# Side-chain swaps in an antibody against a Bacillus DUF3846 protein

The starting design is an antibody Fv modelled against the strands and loops of a Bacillus DUF3846 domain-containing protein. All structures and binding effects here are computed, not measured.

Target: MKKAILVNHQNNRIIELPSTLQERQKLVGADFLNVLRLSNNIDIWYDDEGANKQLDYLSEITEPNGDKHVLFGNYFVTSVNDEGETIGLSEEQIKYFSTFGYRVWKKHK

Starting design: VH: QVQLVQSGAEVKKPGSSVKVSCKASGGDDDDDDEQFSWVRQAPGQGLEWMGGIFTSYGAVNYAQKFQGRVTITADESTSTAYMELSSLRSEDTAVYYCAREGPGYYLDVWGQGTTVTVSS VL: DIQMTQSPSSVSTSVGDRVTITCRASQDLIFTFAWYQQKPGKAPKLLIYDADKLQSGVPSRFSGSGSGTDFTLTISTLQPEDFATYYCQQFNGRVSTFGGGTKVDIK

The predicted pose of the binder on its target:
């Protein structure tokens, strides 16, 4: 079973990674996905148009090394192999992601 | 070597508002990642987090106790954050600190504090 | 918002003593925890970040530990400059909360 982490502005949960692009797009409500490649073979998949959708919040994540990233809307987390293929998260990677900082900010106006 | 310099002490009447400024200087050029917190301390009391701002997005979070009375803003062109507290009461007498968040969520640089006295 | 219970509220102690300060959160913390030192008339100073990591320039006699809801600051051998008030801080992903403080005074 390929594991992923689905994150929204309130919580996250472990899910089975869907096999099709269309199912993955539905996880975050996106017509186009983009990827943020982080340390330890962690990929964050997010709505490529999320910043333009006038959401009233943003999510900030912080890697253990202090690098910060801003995400709009839901996103999901996967692993990647040396060939660039999307694969399921290991138990070690799930633990590693649990050490990330996570903050939600309200946008004014 | 970031330094935070706050505006001077204020004496206010109950029911009025106060706006404290916090100017950052001496840091690197990457202002769009700056995040500030406002923390107050009443005489003889502990630290109380009021709220914070992510300056490049104008995004804010407030402690529940201050929701509706506090407004935190920033002016990126002057590297200055502001905290405005309205409907002042005598229990709002305190030293008000701004603090910059370093790498992570920790407040590693603090301003000198601004004393606000609310008296009738 | 999470409530932080810091204990003791004060301790009267001597140079060379071991000092232990605890903080308990009302809910599990999922992000981060820090300790600050404050001397009279001064702004607070960061000592420990991420529960157990020493800030640059902080002496090794300071250490932090804990996870979940229970956190501890330890000063292994108190020095004269360590008489101060100590605060814990948690961050829950949106807002931050400080503990009530522990004043460390000379006996």
């Amino acid at each position: 079973m390929k594991k992923a982490i689905l994150v929204n502005h309130q919580n996250n949960r472990i899910i089975e990674l869907p096999s099709t692009l269309q199912e993955r797009q539905k996880l975050v409500g996106a017509d186009f996905l983009n990827v943020l490649r982080l340390s330890n073979n962690i990929d964050i998949w997010y709505d490529d148009e999320g910043a333009n959708k006038q959401l009233d919040y943003l999510s900030e994540i912080t890697e253990p090394n202090g690098d910060k990233h801003v995400l709009f809307g839901n996103y999901f987390v996967t692993s990647v192999n040396d060939e660039g293929e999307t694969i399921g998260l290991s138990e070690e990677q799930i633990k590693y992601f649990s050490t990330f900082g996570y903050r939600v900010w309200k946008k004014h106006k | 070597q970031v330094q935070l310099v706050q505006s001077g002490a204020e004496v206010k009447k109950p029911g009025s508002s106060v706006k404290v400024s916090c100017k950052a200087s001496g840091g690197d050029d990457d202002d769009d990642d700056e995040q500030f917190s406002w923390v107050r301390q009443a005489p003889g009391q502990g630290l109380e987090w009021m709220g914070g701002i992510f300056t490049s997005y104008g995004a804010v979070n407030y402690a529940q106790k201050f929701q509706g009375r506090v407004t935190i803003t920033a002016d990126e062109s002057t590297s200055t954050a502001y905290m405005e507290l309205s409907s002042l009461r005598s229990e709002d007498t305190a030293v008000y600190y701004c603090a910059r968040e370093g790498p992570g969520y920790y407040l590693d640089v603090w301003g000198q504090g601004t004393t606000v006295t609310v008296s009738s | 918002d999470i409530q932080m219970t810091q204990s003791p509220s004060s301790v009267s102690t001597s140079v060379g003593d071991r000092v232990t300060i605890t903080c308990r959160a009302s809910q599990d913390l999922i992000f981060t925890f820090a300790w600050y030192q404050q001397k009279p008339g001064k702004a607070p100073k960061l000592l420990i970040y991420d529960a157990d990591k020493l800030q640059s320039g902080v002496p090794s006699r300071f250490s932090g530990s804990g996870s979940g809801t229970d956190f501890t600051l330890t000063i292994s051998t108190l020095q004269p400059e360590d008489f101060a008030t100590y605060y814990c801080q948690q961050f829950n992903g949106r807002v931050s909360t400080f503990g009530g403080g522990t004043k460390v005074d000379i006996k």

Antibody residues are marked HC (heavy chain) or LC (light chain) and numbered sequentially along each; unmarked residues are the target's. CDR-H2 covers Leu58, Val70, Phe72 and Trp105, while CDR-H1, CDR-H3 and the light chain gather around Arg103. Each mutant is compared with the parent sequence, the best design so far.

## Mutant 1

Are HC Asp33Thr and HC Pro103Lys predicted to improve binding, or are they a liability?

They improve it, and both join the parent sequence. HC position 33, in CDR-H1, makes no steady contact either way. In CDR-H3, lysine replaces an unengaged proline, packing against Gly66 and forming a salt bridge with Asp67. That charge pairing may explain the gain, though neither swap is tested alone.

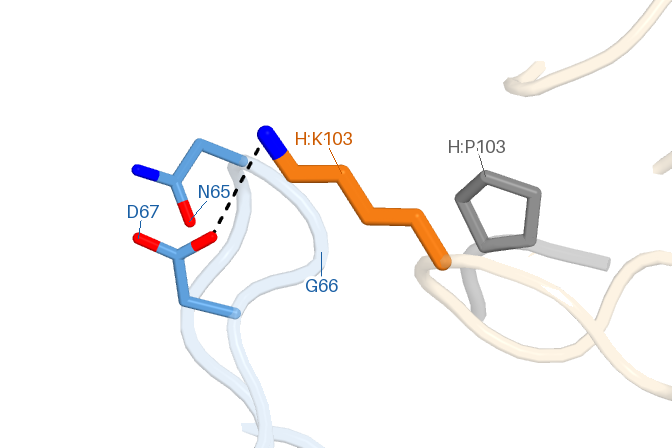
HC Pro103Lys beside Gly66 and Asp67, with the old side chain gray, the new one orange and target residues blue. Throughout, dashed lines are the polar contacts of just the one model drawn; the text goes by what most predictions agree on, which may be fewer bonds.

## Mutant 2

Is predicted binding impaired by LC Phe31Leu?

Yes, so phenylalanine stays. Both side chains rest against Gly101 from CDR-L1, and the contacts leave the loss unexplained.

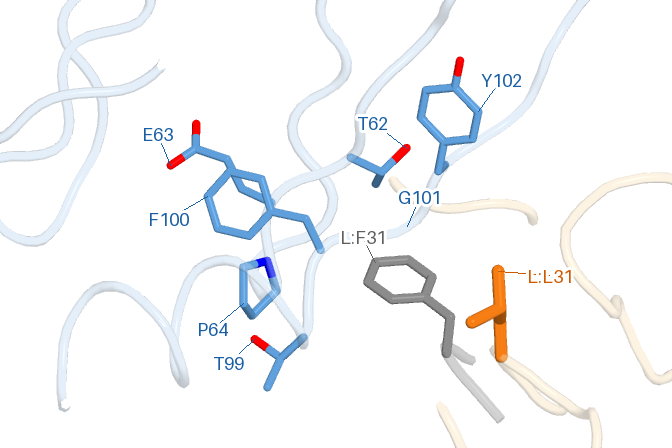
LC Phe31Leu near Gly101 and Tyr102.

## Mutant 3

Is HC Gly102Ala expected to be affinity-enhancing, affinity-reducing or affinity-neutral?

Affinity-reducing, and it is dropped. This CDR-H3 position loses its backbone hydrogen bond to Lys68, and the salt bridges from HC Glu101 to Lys68 and HC Lys103 to Asp67 vanish. The loop may need a backbone shape that glycine adopts most easily.

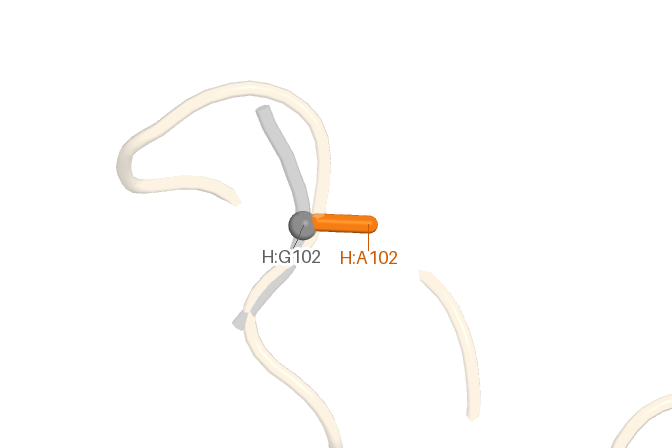
HC Gly102Ala, with the old binder overlaid on the new pose.

## Mutant 4

After HC Gly102Arg and HC Tyr105Ile, does the modelled antibody bind more or less avidly?

Less avidly, it seems, so neither is kept. Arginine, like alanine, forfeits the backbone bond to Lys68. Further along CDR-H3, tyrosine hydrogen-bonds to Thr62 and lies against Arg103, whereas the shorter, nonpolar isoleucine holds neither. Either swap could be responsible.

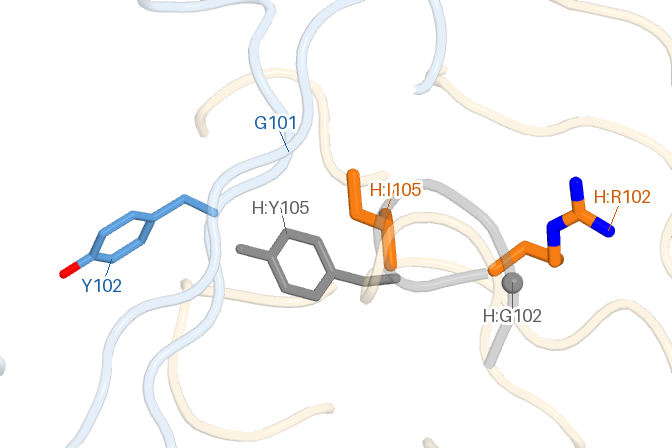
HC Tyr105Ile and HC Gly102Arg, overlaid on the new pose with Gly101 and Tyr102.

## Mutant 5

Do HC Gly104Arg and LC Thr32Glu help predicted binding, or are they a liability?

They help, and both are carried forward. Arginine trades glycine's backbone bonds with Gly66 and Lys68 for a hydrogen bond to the Thr99 backbone. In CDR-L1, glutamate reaches what threonine does not, touching Gly101 and bonding to the Tyr102 backbone. Longer polar side chains seem suited to this exposed backbone, but the pose also shifts, blurring the credit.

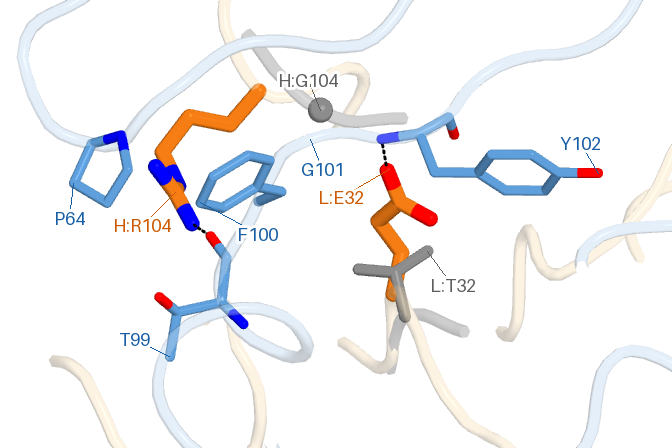
HC Gly104Arg and LC Thr32Glu, overlaid on the new pose near Thr99, Gly101 and Tyr102.

## Mutant 6

Is modelled binding impaired by HC Gly52Tyr and LC Phe31Met?

Yes, severely, and both are discarded. In the parent sequence, the CDR-H2 glycine grazes Trp105 and the phenylalanine meets Phe97 and Tyr102. The mutant has no reliable placement, so crowding by the bulky tyrosine is only a guess.

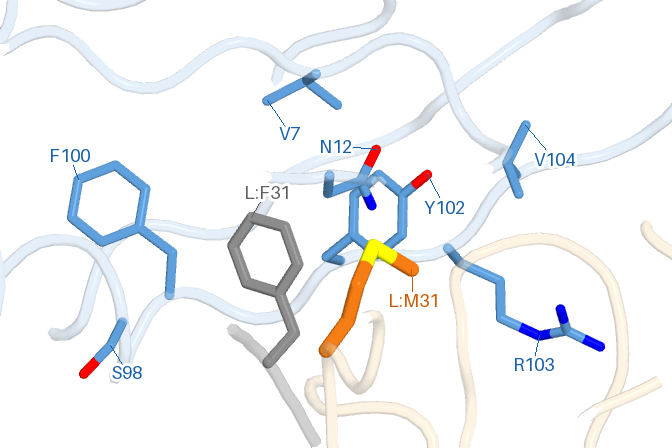
LC Phe31Met, laid onto the earlier pose near Phe100 and Tyr102.

## Mutant 7

How would you categorise the predicted effect of HC Gly58Asp: affinity-enhancing, reducing or neutral?

Affinity-enhancing, and it enters the parent sequence. Glycine makes no steady contact, while aspartate rests against His108, probably extending CDR-H2's hold. HC Tyr105 also gains a hydrogen bond to Lys68.

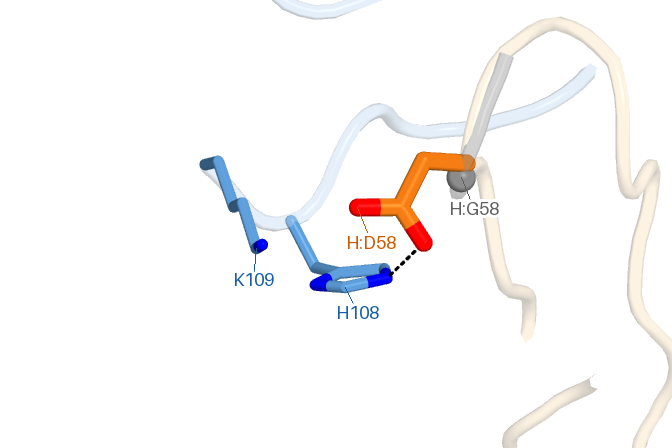
HC Gly58Asp beside His108 and Lys109.

## Mutant 8

With HC Val60Thr and LC Ile30Lys, is binding expected to be more or less avid?

More avid, it seems, and both are retained. Threonine preserves valine's backbone pairing with Lys106 and its packing on His108, while adding a hydrogen bond to that histidine through a similarly shaped but polar side chain. In CDR-L1, isoleucine's contact with Asn12 and Arg13 gives way to a lysine bond to the backbone of helical Ser98. Either could contribute.

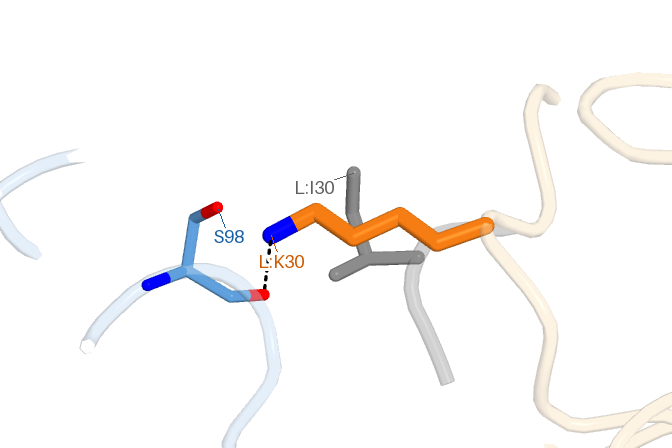
LC Ile30Lys, overlaid on the new pose beside Ser98.

## Mutant 9

Do HC Tyr105Asp and LC Glu32Asp improve predicted binding, or are they a liability?

Neither; they are about neutral and are not adopted. Tyrosine only brushes Arg103 in this model, whereas aspartate forms a salt bridge with it but sits near the like-charged Glu60. Attraction and repulsion may cancel. Shortening LC Glu32 removes only faint contact with Gly101 and Tyr102.

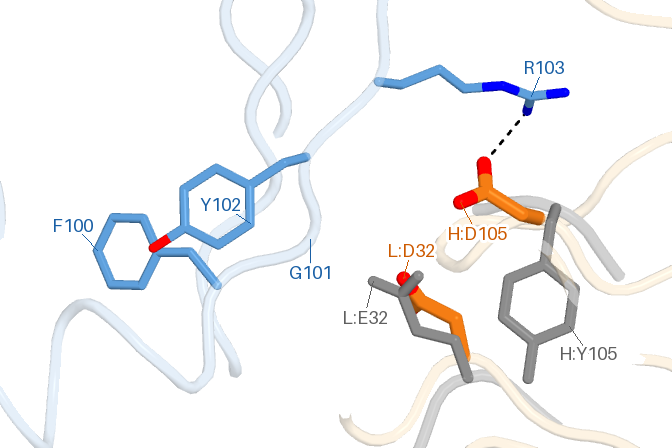
HC Tyr105Asp and LC Glu32Asp near Gly101, Tyr102 and Arg103.

## Mutant 10

Is computed binding impaired by HC Phe54Ile and HC Thr60Ile?

Yes, and the parent sequence stands. Phenylalanine spans Leu58, Val70 and Trp105, but isoleucine reaches only Trp105. At HC position 60, backbone pairing survives, while the hydrogen bond to His108 disappears with the hydroxyl. Both CDR-H2 losses plausibly matter.

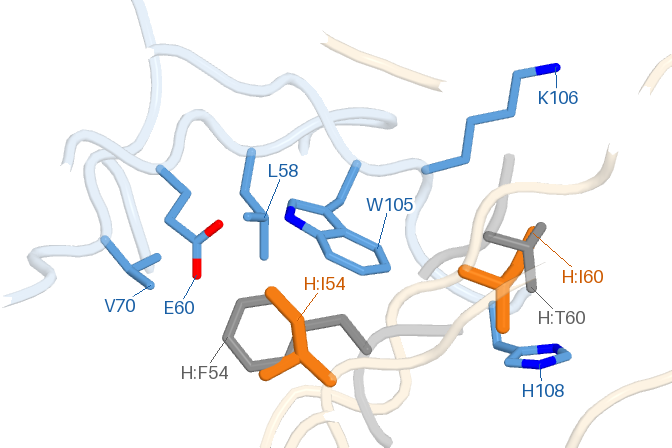
HC Phe54Ile and HC Thr60Ile with Leu58, Val70, Trp105 and His108.

## Mutant 11

Are HC Tyr57Ser and LC Glu32Thr predicted to enhance affinity, reduce it or leave it alone?

They reduce it sharply and are rejected. The CDR-H2 tyrosine covers hydrophobic Leu58, Val70 and Phe72, whereas serine merely skims Leu58 and Lys107. Threonine gives up only glutamate's faint contacts, so uncovering that patch is the likelier cause.

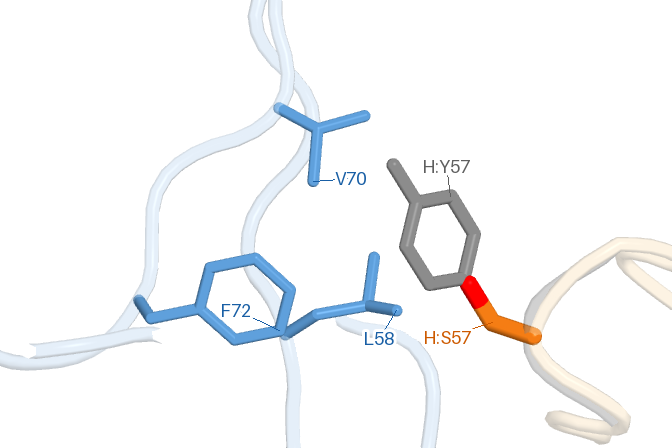
HC Tyr57Ser beside Leu58, Val70 and Phe72.

## Mutant 12

After HC Asp58Asn, does the modelled antibody bind more or less avidly?

Apparently neither, so aspartate remains. Both residues lightly touch Lys106 and His108, and asparagine also brushes Lys107. The negative charge seems dispensable despite these basic neighbours.

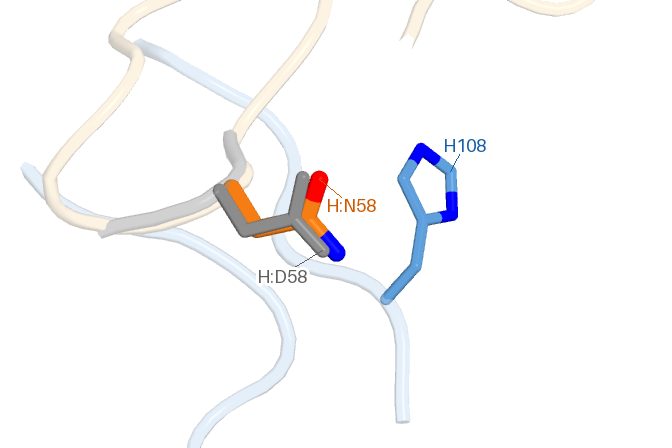
HC Asp58Asn next to His108.

## Mutant 13

Does LC Phe31Ile improve predicted binding, or is it a liability?

Neither; it is roughly neutral and is not taken up. Neither side chain makes steady contact here, so this position may matter less than when leucine was tried.

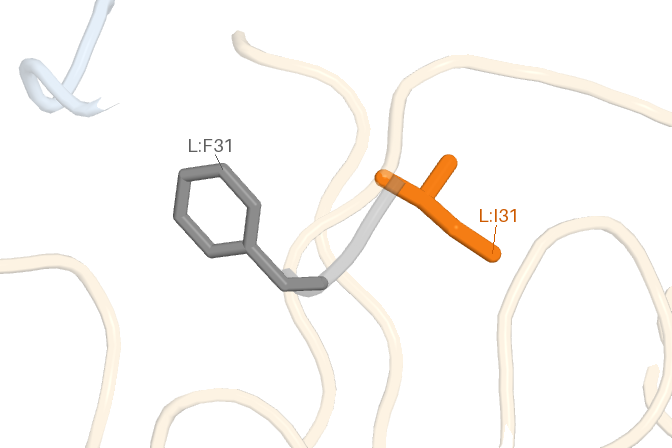
LC Phe31Ile, with the old binder overlaid on the new pose.

## Mutant 14

Is predicted binding impaired by LC Ser96Phe?

Not at all; it is enhanced, and the swap is kept. Serine makes no steady contact from CDR-L3, and phenylalanine only grazes Arg103. However, HC Gln35 gains a hydrogen bond to Arg103 while losing its bond to Lys68, and HC Arg104 settles against Pro64. The ring may act indirectly by repositioning nearby loops.

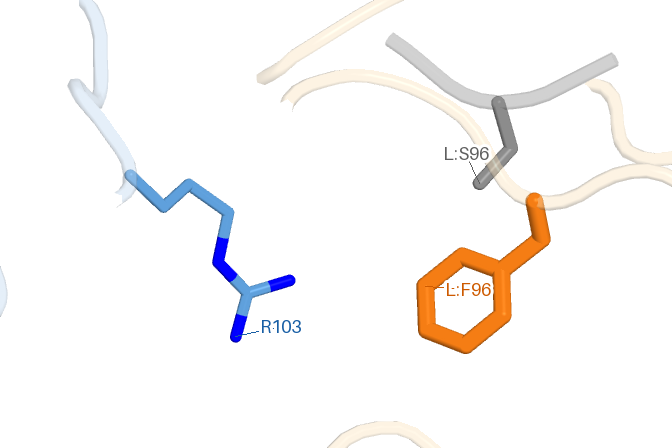
LC Ser96Phe near Arg103.

## Mutant 15

How should the computed effect of HC Gln35Ala and HC Tyr105Trp be categorised: affinity-enhancing, reducing or neutral?

Strongly affinity-reducing, so both are dropped. Glutamine's amide, in CDR-H1, hydrogen-bonds to Glu60 and Arg103; alanine retains only packing on Trp105. The new tryptophan packs broadly but lacks tyrosine's bonds to Thr62 and the Tyr102 backbone. Lost polar pairing probably outweighs the added surface.

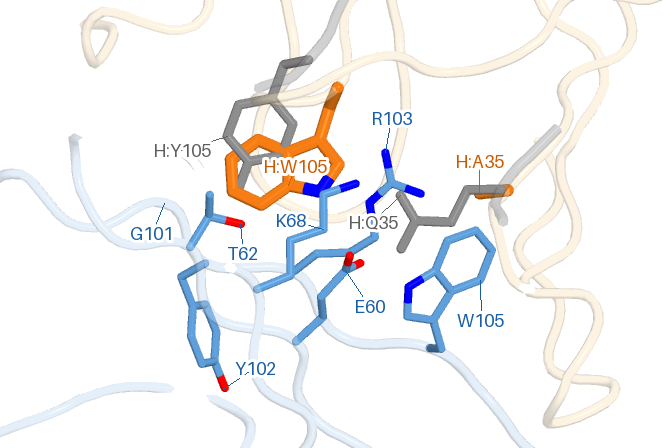
HC Tyr105Trp and HC Gln35Ala among Glu60, Thr62, Arg103 and Trp105.

## Mutant 16

Following HC Phe54Ser and HC Asp58Tyr, is modelled binding more or less avid?

Far less avid, it seems, and neither survives. Serine, like isoleucine, keeps Trp105 but abandons Leu58 and Val70. Tyrosine replaces aspartate's light contacts with backbone pairing to His108, yet the pose shifts and HC Gln35 loses its bonds to Glu60 and Arg103. The missing phenylalanine is a likely, though unisolated, cause.

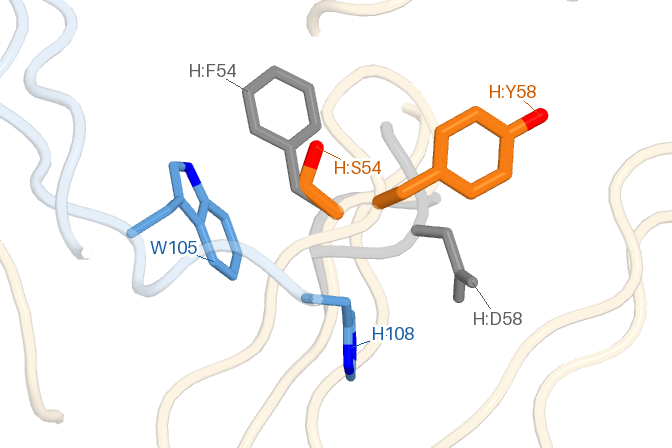
HC Phe54Ser and HC Asp58Tyr, overlaid on the new pose with Trp105 and His108.

## Mutant 17

Does HC Tyr105Trp alone improve predicted binding, or is it a liability?

It is a liability, so tyrosine stays. Tryptophan bonds to Glu60 instead of Thr62 and the Tyr102 backbone, and HC Gln35 loses its bond to Arg103, suggesting that the larger ring disturbs this network. The loss is milder than in mutant 15, implying that HC Gln35Ala carries its own cost.

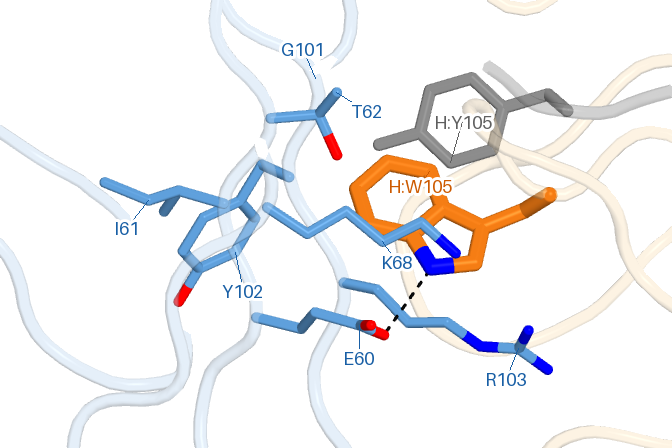
HC Tyr105Trp among Glu60, Thr62, Tyr102 and Arg103.

## What this target wants

Mutant 14 is the best overall, with a confidently modelled interface and much better predicted binding than the start. It carries HC Asp33Thr, Gly58Asp, Val60Thr, Pro103Lys and Gly104Arg, plus LC Ile30Lys, Thr32Glu and Ser96Phe.

Final design: VH: QVQLVQSGAEVKKPGSSVKVSCKASGGDDDDDTEQFSWVRQAPGQGLEWMGGIFTSYDATNYAQKFQGRVTITADESTSTAYMELSSLRSEDTAVYYCAREGKRYYLDVWGQGTTVTVSS VL: DIQMTQSPSSVSTSVGDRVTITCRASQDLKFEFAWYQQKPGKAPKLLIYDADKLQSGVPSRFSGSGSGTDFTLTISTLQPEDFATYYCQQFNGRVFTFGGGTKVDIK

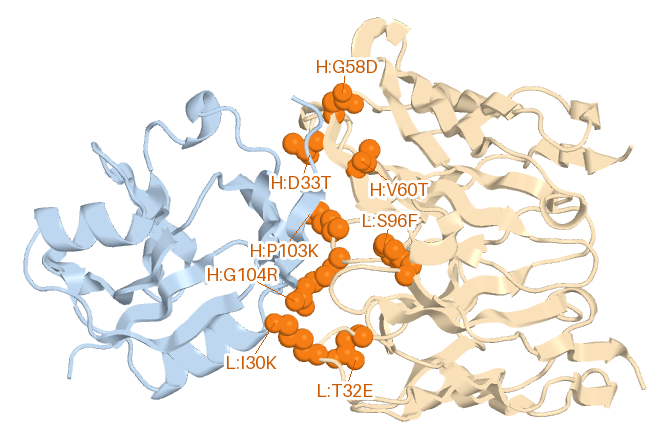
The final complex, with the target pale blue, the antibody pale orange and changed side chains as orange spheres.

The predictions favor aromatic HC Phe54 and HC Tyr57 over the hydrophobic patch of Leu58, Val70, Phe72 and Trp105. Beside it, they favor polar partners: HC Gln35 for Glu60 and Arg103, HC Glu101 for Arg103, and HC Tyr105 for Thr62 and the Tyr102 backbone, with phenylalanine nearby at LC position 96. At the edges, the favored design has long basic residues at HC positions 103 and 104, threonine at HC position 60 for His108, and aspartate or asparagine at HC position 58.

They argue against shrinking the CDR-H2 aromatics, removing the amide of HC Gln35, replacing HC Gly102 or enlarging HC Tyr105 to tryptophan, and more tentatively against bulk at HC Gly52.